# Editing a minibinder against bacterial orotate phosphoribosyltransferase

Target, bacterial orotate phosphoribosyltransferase: MEYRIKVAGLERSLPICPVNDQLSIAAFVIFGDVELTMACARELLKIAPEHDVLITAESKGIPLVYEMARQHSENRYLIARKAPKLYMRNVFSTEVTSITTVNRQMLFIDQNDADYMRGKRVLIVDDVISTGESLKAVEKLVNEAGGTVIGKMAILAEGPAKNRKDILFLEELPLFNADGSIKE

Starting binder: GYEEMIEDAANQLTGFTTEQKKQFRQFGTNLYKLAQNEKKTKNRSQVQDVLEYYIDRFIEYFDKEFGETGEQVDLLESVLLNLMMLFLEYVFSQ

The two are predicted to dock like this:
């Protein structure tokens, strides 16, 4: 079962799969899709506020932020990294400058990135904004580093995220009932 | 078959309730069926990207419903990623 979407002038068919007995979602994956990534980066930059720094959370938004930086002639973009897995925790403790947890999502940046953001206008970009938990975690990291979040953007806003007044996005992505019908 | 892979994976979820394991098994079945369907038009790497998307989203909604600890979330993710790799090996070996 698929959902057909048009974004940035391109059509794509997204698989729909149940995540539980009440809810199905459409998968929007930009990995490997050069044309879609370039088109979405272009359209996002047209509506982006003036900014000094691009940041995204690991990993799905990275190609998008790279292409946005490239089109905007920026030589650096930042990644909020996921916390180490439980089996790796003892390896990373000495290089982590800031750790933020929002609803059990743990993200961190190093001191070099924190210093880079200080006093700057920071634009947070993700591929899809759904529950907003990743977005909250990145925003908290930026604020703690002394940056100013001047915008929060995504290609798609999923479900209730479409009603958020604090984000910009190119298209809506519906949620689906478990049977694949659009969830109103 | 894949049903046995799902059951073995569910047995690794120590500390999870009967209801949590029921949802896990349902998701495991849906994940397998998704892999079979996506193979028709995608290579193994592309199918893996789709499956990882759904695993991340399942964990997100599962945690929202049950309020898991960080340790439980890490365990669930590890078990699902391993199950995904077993599914990919099985589906693409046929």
């Amino acid at each position: 079962m698929e959902y057909r979407i048009k974004v940035a002038g391109l059509e794509r068919s997204l698989p729909i799969c149940p995540v539980n007995d009440q809810l199905s979602i459409a998968a929007f994956v930009i990995f490997g899709d050069v044309e879609l990534t370039m088109a979405c980066a272009r359209e996002l930059l047209k509506i982006a506020p003036e900014h000094d720094v691009l940041i995204t959370a690991e990993s799905k938004g990275i190609p998008l932020v790279y292409e946005m930086a490239r089109q905007h002639s920026e030589n650096r973009y930042l990644i909020a990294r996921k916390a180490p897995k439980l089996y790796m925790r003892n390896v990373f403790s000495t290089e982590v400058t800031s750790i933020t947890t929002v609803n059990r999502q743990m993200l961190f940046i190093d001191q070099n990135d924190a210093d880079y953001m200080r006093g700057k206008r920071v634009l947070i970009v993700d591929d899809v904004i759904s529950t907003g938990e990743s977005l909250k975690a990145v925003e908290k990291l930026v604020n703690e580093a002394g940056g100013t979040v001047i915008g929060k953007m995504a290609i798609l806003a999923e479900g209730p995220a479409k009603n958020r007044k604090d984000i910009l996005f190119l298209e809506e992505l519906p949620l689906f009932n478990a049977d694949g019908s659009i969830k109103e | 078959g894949y049903e046995e892979m799902i059951e073995d994976a569910a047995n690794q979820l120590t500390g999870f309730t009967t209801e949590q394991k029921k949802q896990f098994r349902q998701f495991g079945t849906n994940l397998y069926k998704l892999a079979q369907n996506e193979k028709k038009t995608k290579n193994r790497s592309q199918v893996q990207d789709v499956l990882e998307y759904y695993i991340d989203r399942f964990i997100e909604y599962f945690d929202k419903e049950f309020g898991e600890t960080g340790e439980q979330v890490d365990l669930l993710e590890s078990v699902l990623l391993n199950l995904m790799m077993l599914f990919l090996e099985y589906v693409f070996s046929q």

All structures and binding outcomes described here were predicted by computer, and none was measured.

## Step 1: E38Y/D49K

E38Y/D49K was expected to hurt binding, so the starting design remained the baseline. On binder helix 2, tyrosine replaced a like-charge approach to target E2 with a hydrogen bond and still rested on target P15. On helix 3, lysine lay against target F31 as aspartate had. Neither exchange looked harmful locally, but binder Y54 lost hydrogen bonds to the target backbone at C17 and I25, a possible source of the penalty.

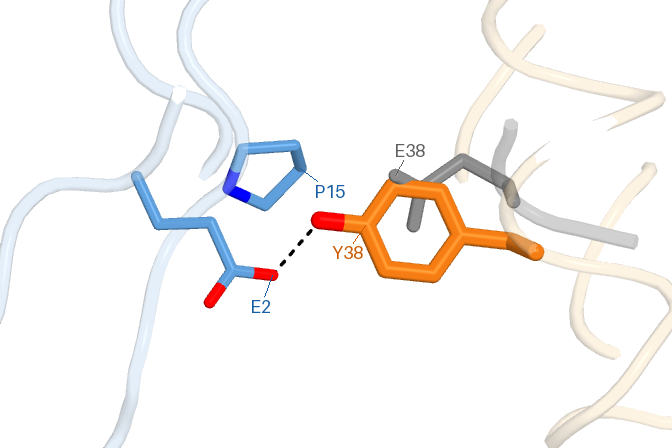
E38Y beside target E2 and P15, with the old side chain in gray, the new one in orange and target residues in blue. Dashes in these pictures mark polar contacts in a single prediction; some don't hold up in repeat predictions, and the text doesn't count them.

## Step 2: G70L

G70L was expected to help, and it entered the baseline. Glycine on binder helix 4 had only grazed target R104, whereas leucine packed against it. Arginine has a hydrocarbon stretch below its charged tip, which probably suited a nonpolar neighbor. Binder Y54 also shifted its backbone hydrogen bonding to target P18.

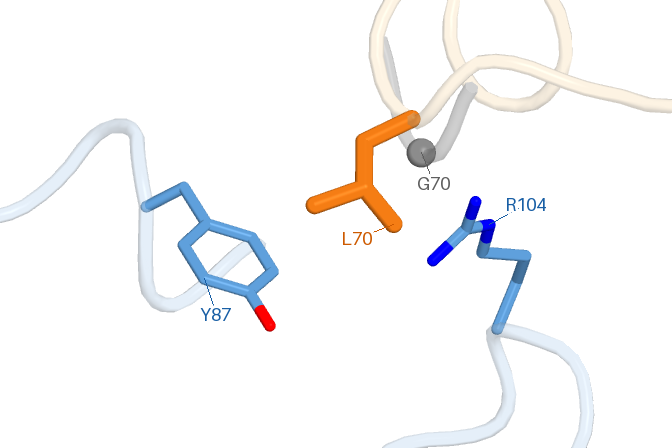
G70L with target Y87 and R104.

## Step 3: Y54K/D63F

Y54K/D63F was expected to hurt severely and was dropped. The binder could no longer be placed on the target with confidence. On binder helix 3, Y54 had packed against target C17 and P18 and hydrogen-bonded to the P18 backbone, while D63 had only brushed target N103. Exchanging that well-seated ring for a flexible, charged chain was the likelier cause, though the edits were not separated.

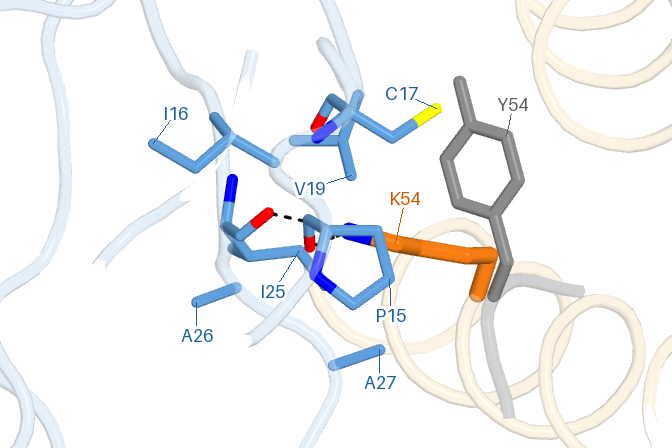
Y54K among target P15, I16, C17, V19, I25, A26 and A27.

## Step 4: Q26K

Little change in binding was expected from Q26K, and the baseline stood. Glutamine on binder helix 2 had scarcely reached target D21, while lysine lay against it and formed a salt bridge. The attraction may have been offset by the cost of drawing charged groups away from water.

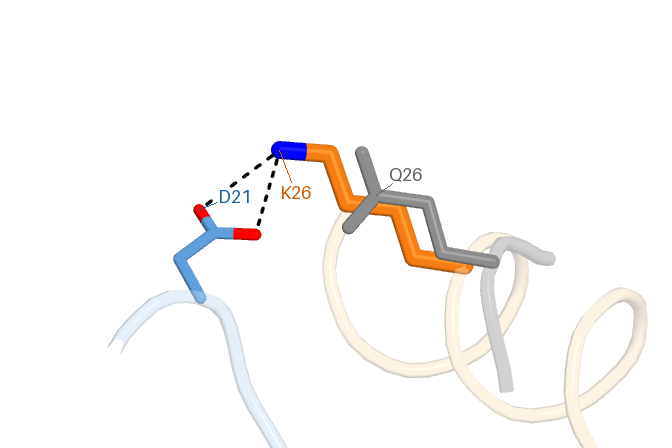
Q26K next to target D21.

## Step 5: E38D/L70V

Together, the edits E38D/L70V were expected to hurt, and neither was kept. Both shortened a binder side chain while preserving its character. Aspartate nearly lost the contact that glutamate had made with target P15, whereas valine still met target R104. Reduced reach at either site could have been responsible.

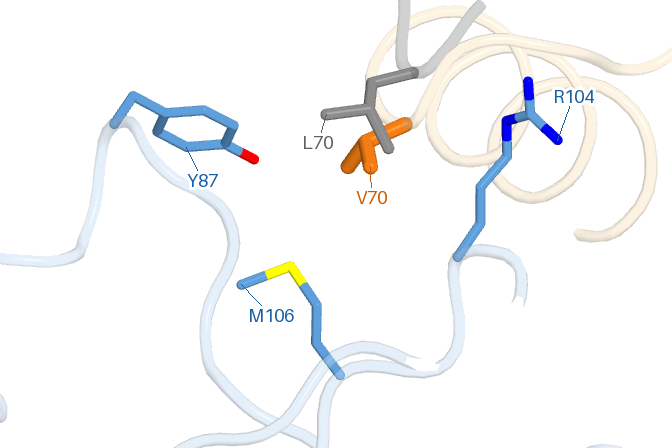
L70V with target Y87, R104 and M106.

## Step 6: E60K

The charge reversal E60K was expected to hurt, so glutamate stayed. From binder helix 3, it had packed against target T131 and hydrogen-bonded to it, but lysine only skimmed target S130 and T131. Binder L34 and E38 also lost packing on target C17 and P15, respectively. A carboxylate can accept a hydrogen bond from a threonine hydroxyl and lysine cannot, which plausibly explained the preference.

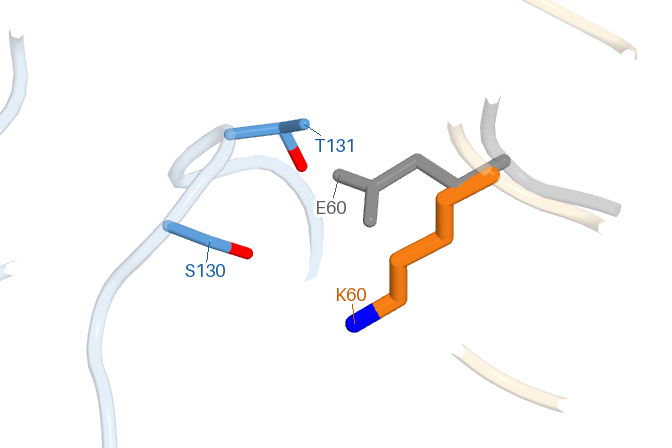
Binder edit E60K beside target S130 and T131.

## Step 7: L34F/R57H

L34F/R57H was expected to hurt and was set aside. Phenylalanine on binder helix 2 covered target P15 and C17, as leucine had. Histidine on helix 3 retained arginine's packing against target I25 but not its salt bridge to target E158. Losing that long, positive side chain may have mattered, although a poor fit of the bulkier binder F34 could not be excluded.

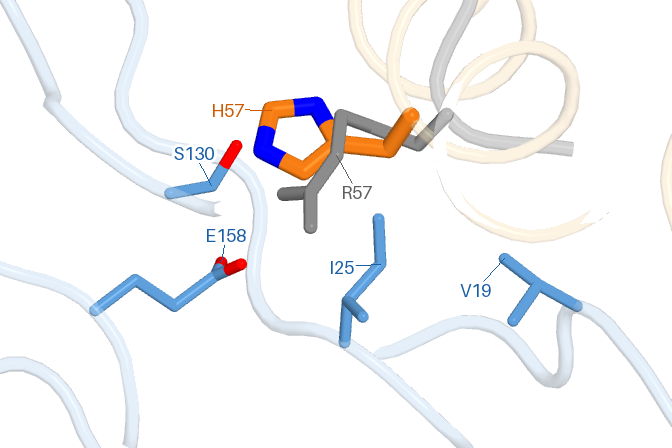
R57H with target V19, I25, S130 and E158.

## Step 8: E4Q/K22R

E4Q/K22R was expected to help, and both edits joined G70L in the baseline. Position 4, on binder helix 1, had no lasting target contact before or after. On helix 2, arginine formed a salt bridge to target D21 where lysine had found no steady partner, although binder E19 now also sat near that like charge. Arginine's broad guanidinium group pairs well with carboxylates and offered a plausible explanation, but an indirect contribution from E4Q remained possible.

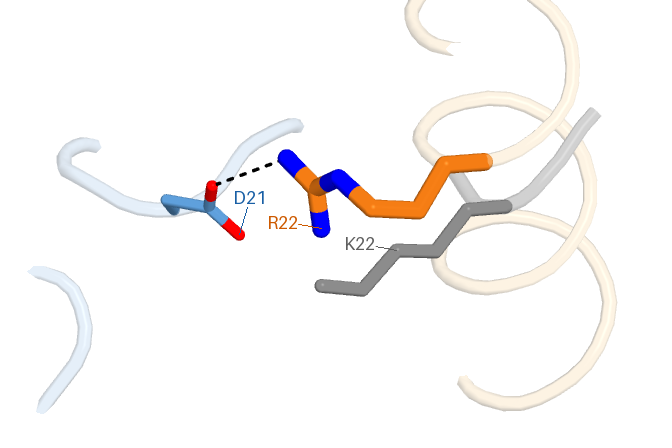
K22R next to target D21.

## Step 9: F58L/Y61F

F58L/Y61F was expected to hurt, leaving the baseline unchanged. Both sites lay on binder helix 3. Leucine, like the phenylalanine before it, made only glancing contact around target V19. Binder F61 kept tyrosine's packing on target V19 and L23 and added I25, so the local contacts did not explain the result. Elsewhere, binder R22 lost its salt bridge to target D21, and binder Y53 came away from target I25.

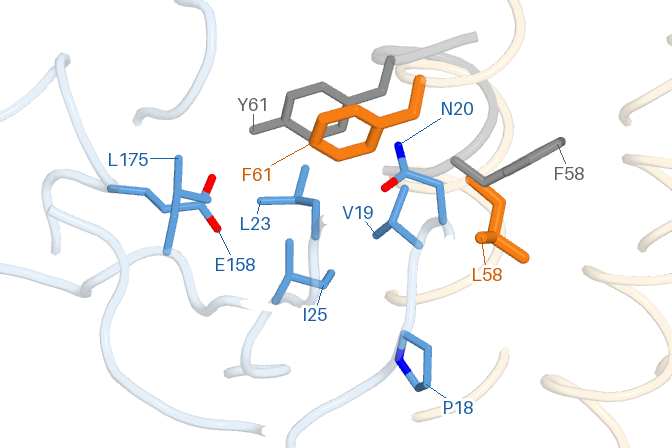
Y61F and F58L among target P18, V19, N20, L23, I25, E158 and L175.

## Step 10: Y61R/D74E

The pair Y61R/D74E was expected to hurt and was discarded. Arginine held on to target L23 but lost V19, perhaps because a charged chain covered this nonpolar patch less well than a ring. On binder helix 4, position 74 gave up its faint contact with target K85 and L86, and E77 lost its salt bridge to target K85. Either region could have accounted for the decline.

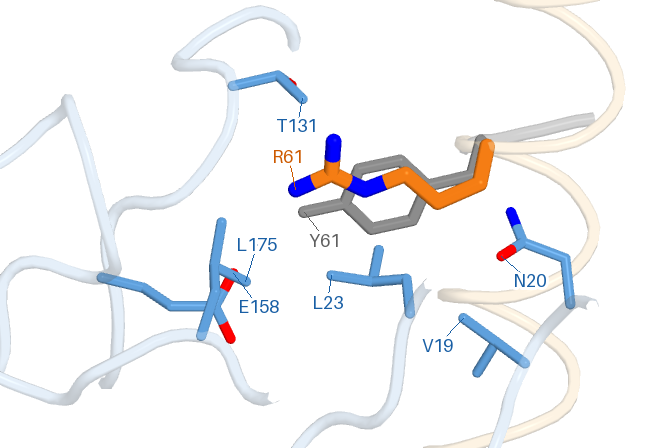
Y61R with target V19, N20, L23, T131, E158 and L175.

## Step 11: F58H/E68D

With F58H/E68D, predicted binding stayed about level, and the edits were not carried forward. Histidine gained a hydrogen bond to the backbone of target V19, without a net benefit for the pair. In the binder loop before helix 4, residue 68 bonded to target R104 through its own backbone, which presumably let that bond survive a shorter side chain.

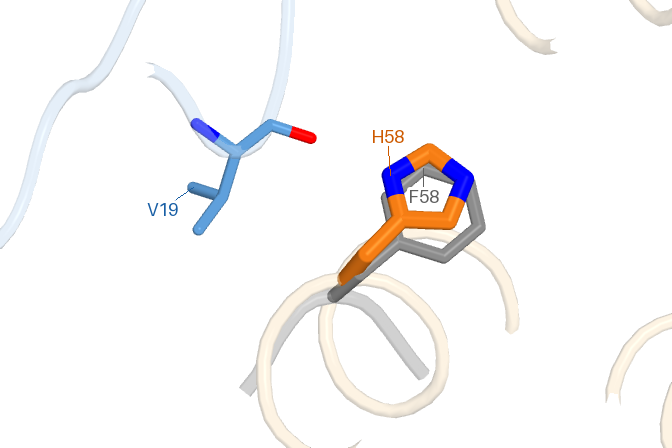
F58H beside target V19.

## Step 12: E38V

On its own, E38V was expected to hurt, and the baseline kept glutamate. The short, branched valine hardly reached target P15, against which glutamate had packed. This echoed the aspartate in step 5 and suggested that reach mattered here, though valine's weaker preference for helices may also have contributed.

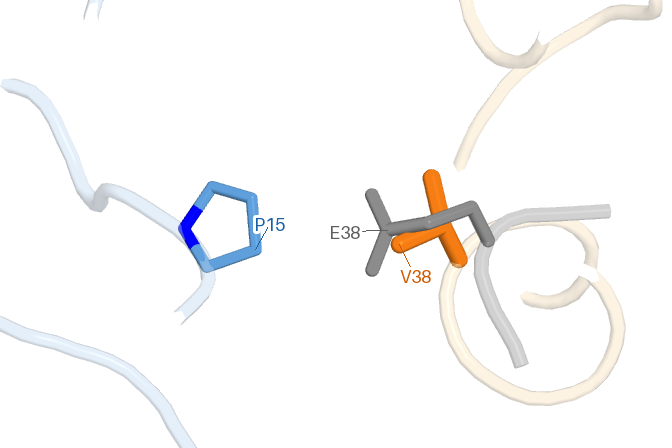
E38V next to target P15.

## Step 13: R57H/E68W

R57H/E68W was expected to hurt and went no further. In this baseline, binder R57 packed against target I25 and hydrogen-bonded to target S130. Histidine kept the packing and bonded to target E158 instead, while tryptophan preserved the binder loop's backbone bond to target R104. R57H had now appeared in two unfavorable pairs, which pointed toward a preference for arginine without isolating it.

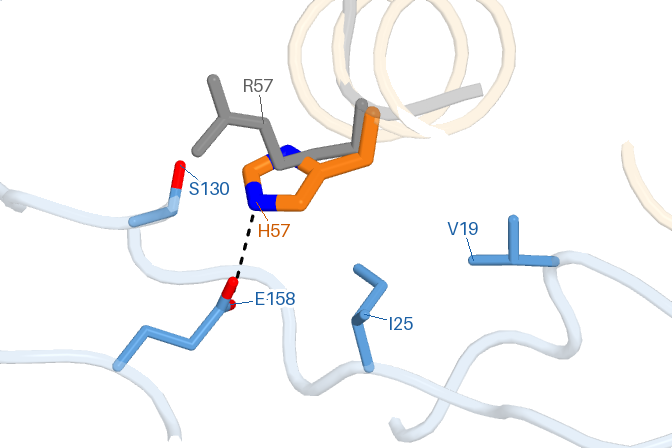
R57H among target V19, I25, S130 and E158.

## Step 14: V73Y/E77D

V73Y/E77D was expected neither to help nor to hurt appreciably, so the baseline held. On binder helix 4, tyrosine lay against target R104 as valine had, and aspartate maintained the salt bridge to target K85. This part of the interface seemed to tolerate these changes in size.

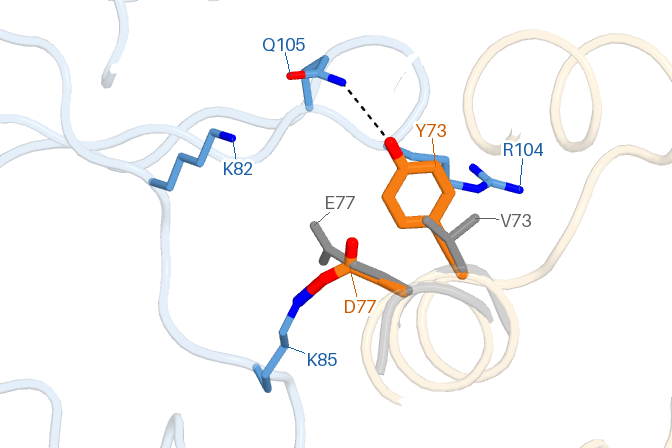
V73Y and E77D with target K82, K85, R104 and Q105.

## Step 15: Q26I/Y61V

Q26I/Y61V was expected to hurt and was not adopted. Isoleucine, lacking a polar group, gave up glutamine's hydrogen bond to target D21. Valine still touched target V19 and L23, but had less surface to offer than tyrosine. Phenylalanine, arginine and valine at binder position 61 had all accompanied a decline, suggesting that tyrosine fitted best, though each came with another edit.

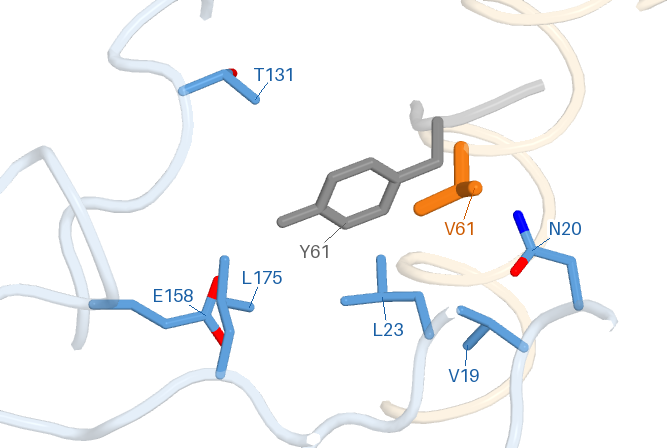
Y61V with target V19, N20, L23, T131, E158 and L175.

## Step 16: Q23V/E38Q

The combination Q23V/E38Q was expected to hurt, and the baseline was retained. On binder helix 2, valine lost a marginal contact with target N20, while glutamine at position 38 still packed against target P15. These small differences did not explain the outcome. As in step 1, preserving the contact with target P15 was no guarantee for the design as a whole.

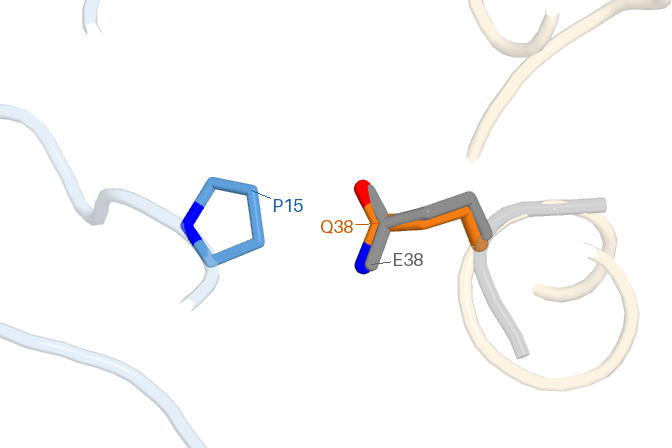
E38Q beside target P15.

## Step 17: D56P/E68I

D56P/E68I was expected to help, and both edits entered the baseline. Proline on binder helix 3 surrendered a salt bridge to target K60 and only brushed target T100 and V102. Isoleucine in the binder loop lost the backbone hydrogen bond to target R104 and stayed in faint contact. Elsewhere, binder F27 gained packing on target V19, while binder Y53 lost it on target I25. The local losses did not account for an improvement. Proline restricts the backbone and can bend a helix, so the binder may have settled differently, but neither edit could be credited alone.

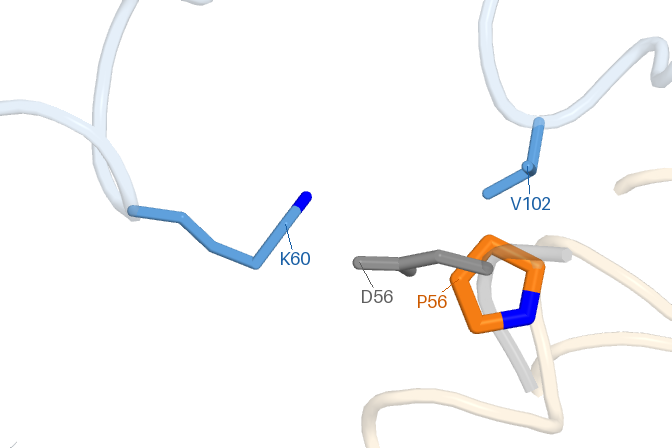
D56P with target K60 and V102.

## Step 18: F27W

F27W was expected to make little difference and was left out. On binder helix 2, phenylalanine's packing against target V19 gave way to a hydrogen bond from tryptophan to that residue's backbone. Binder F58 picked up packing on target V19, and binder Q23 on target N20. The exchanges may have roughly balanced.

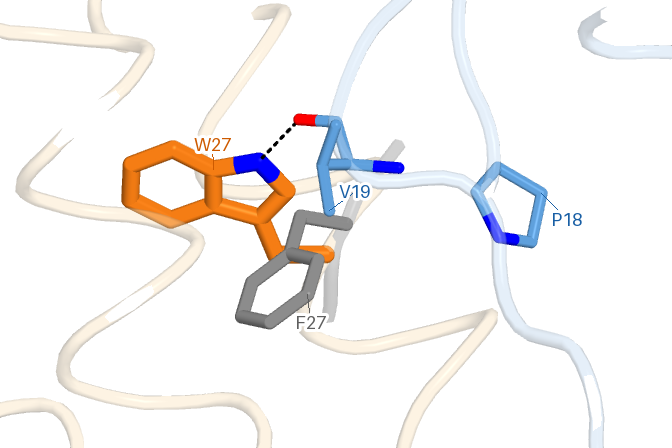
F27W beside target P18 and V19.

## The best design and what the target wanted

The best design carried E4Q/K22R/D56P/E68I/G70L. It was expected to bind far better than the start, and its interface was predicted with confidence.

Final binder: GYEQMIEDAANQLTGFTTEQKRQFRQFGTNLYKLAQNEKKTKNRSQVQDVLEYYIPRFIEYFDKEFGITLEQVDLLESVLLNLMMLFLEYVFSQ

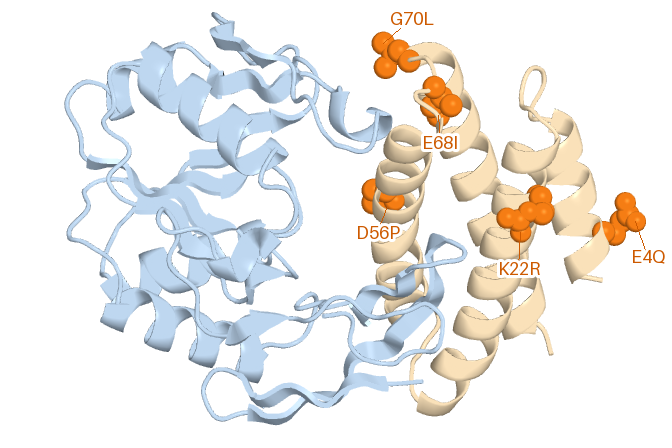
The whole final complex, with the target in pale blue, the binder in pale orange and side chains that differ from the start as orange spheres.

The predictions favored an interface built around aromatic residues on binder helix 3. In the final complex, binder Y54 packed against target C17, I25 and A27 and hydrogen-bonded to the backbone of those strands. Binder Y53 covered target A27, F28 and V29, and binder Y61 covered target V19 and L23. Beside them, the predictions favored glutamate at binder position 60 to bond with target T131, and probably arginine at 57 to span target I25 and E158.

Around this center, they favored leucine over glycine at binder position 70, against target R104, and glutamate at 38, against target P15. Binder R22, facing target D21, was supported only together with Q4, and P56 only together with I68.

The predictions argued against lysine at binder position 60, valine at 38 and, on the evidence of paired edits, replacing Y54, R57 or Y61. An added salt bridge or hydrogen bond at binder position 26 or 27 was not enough to improve predicted binding.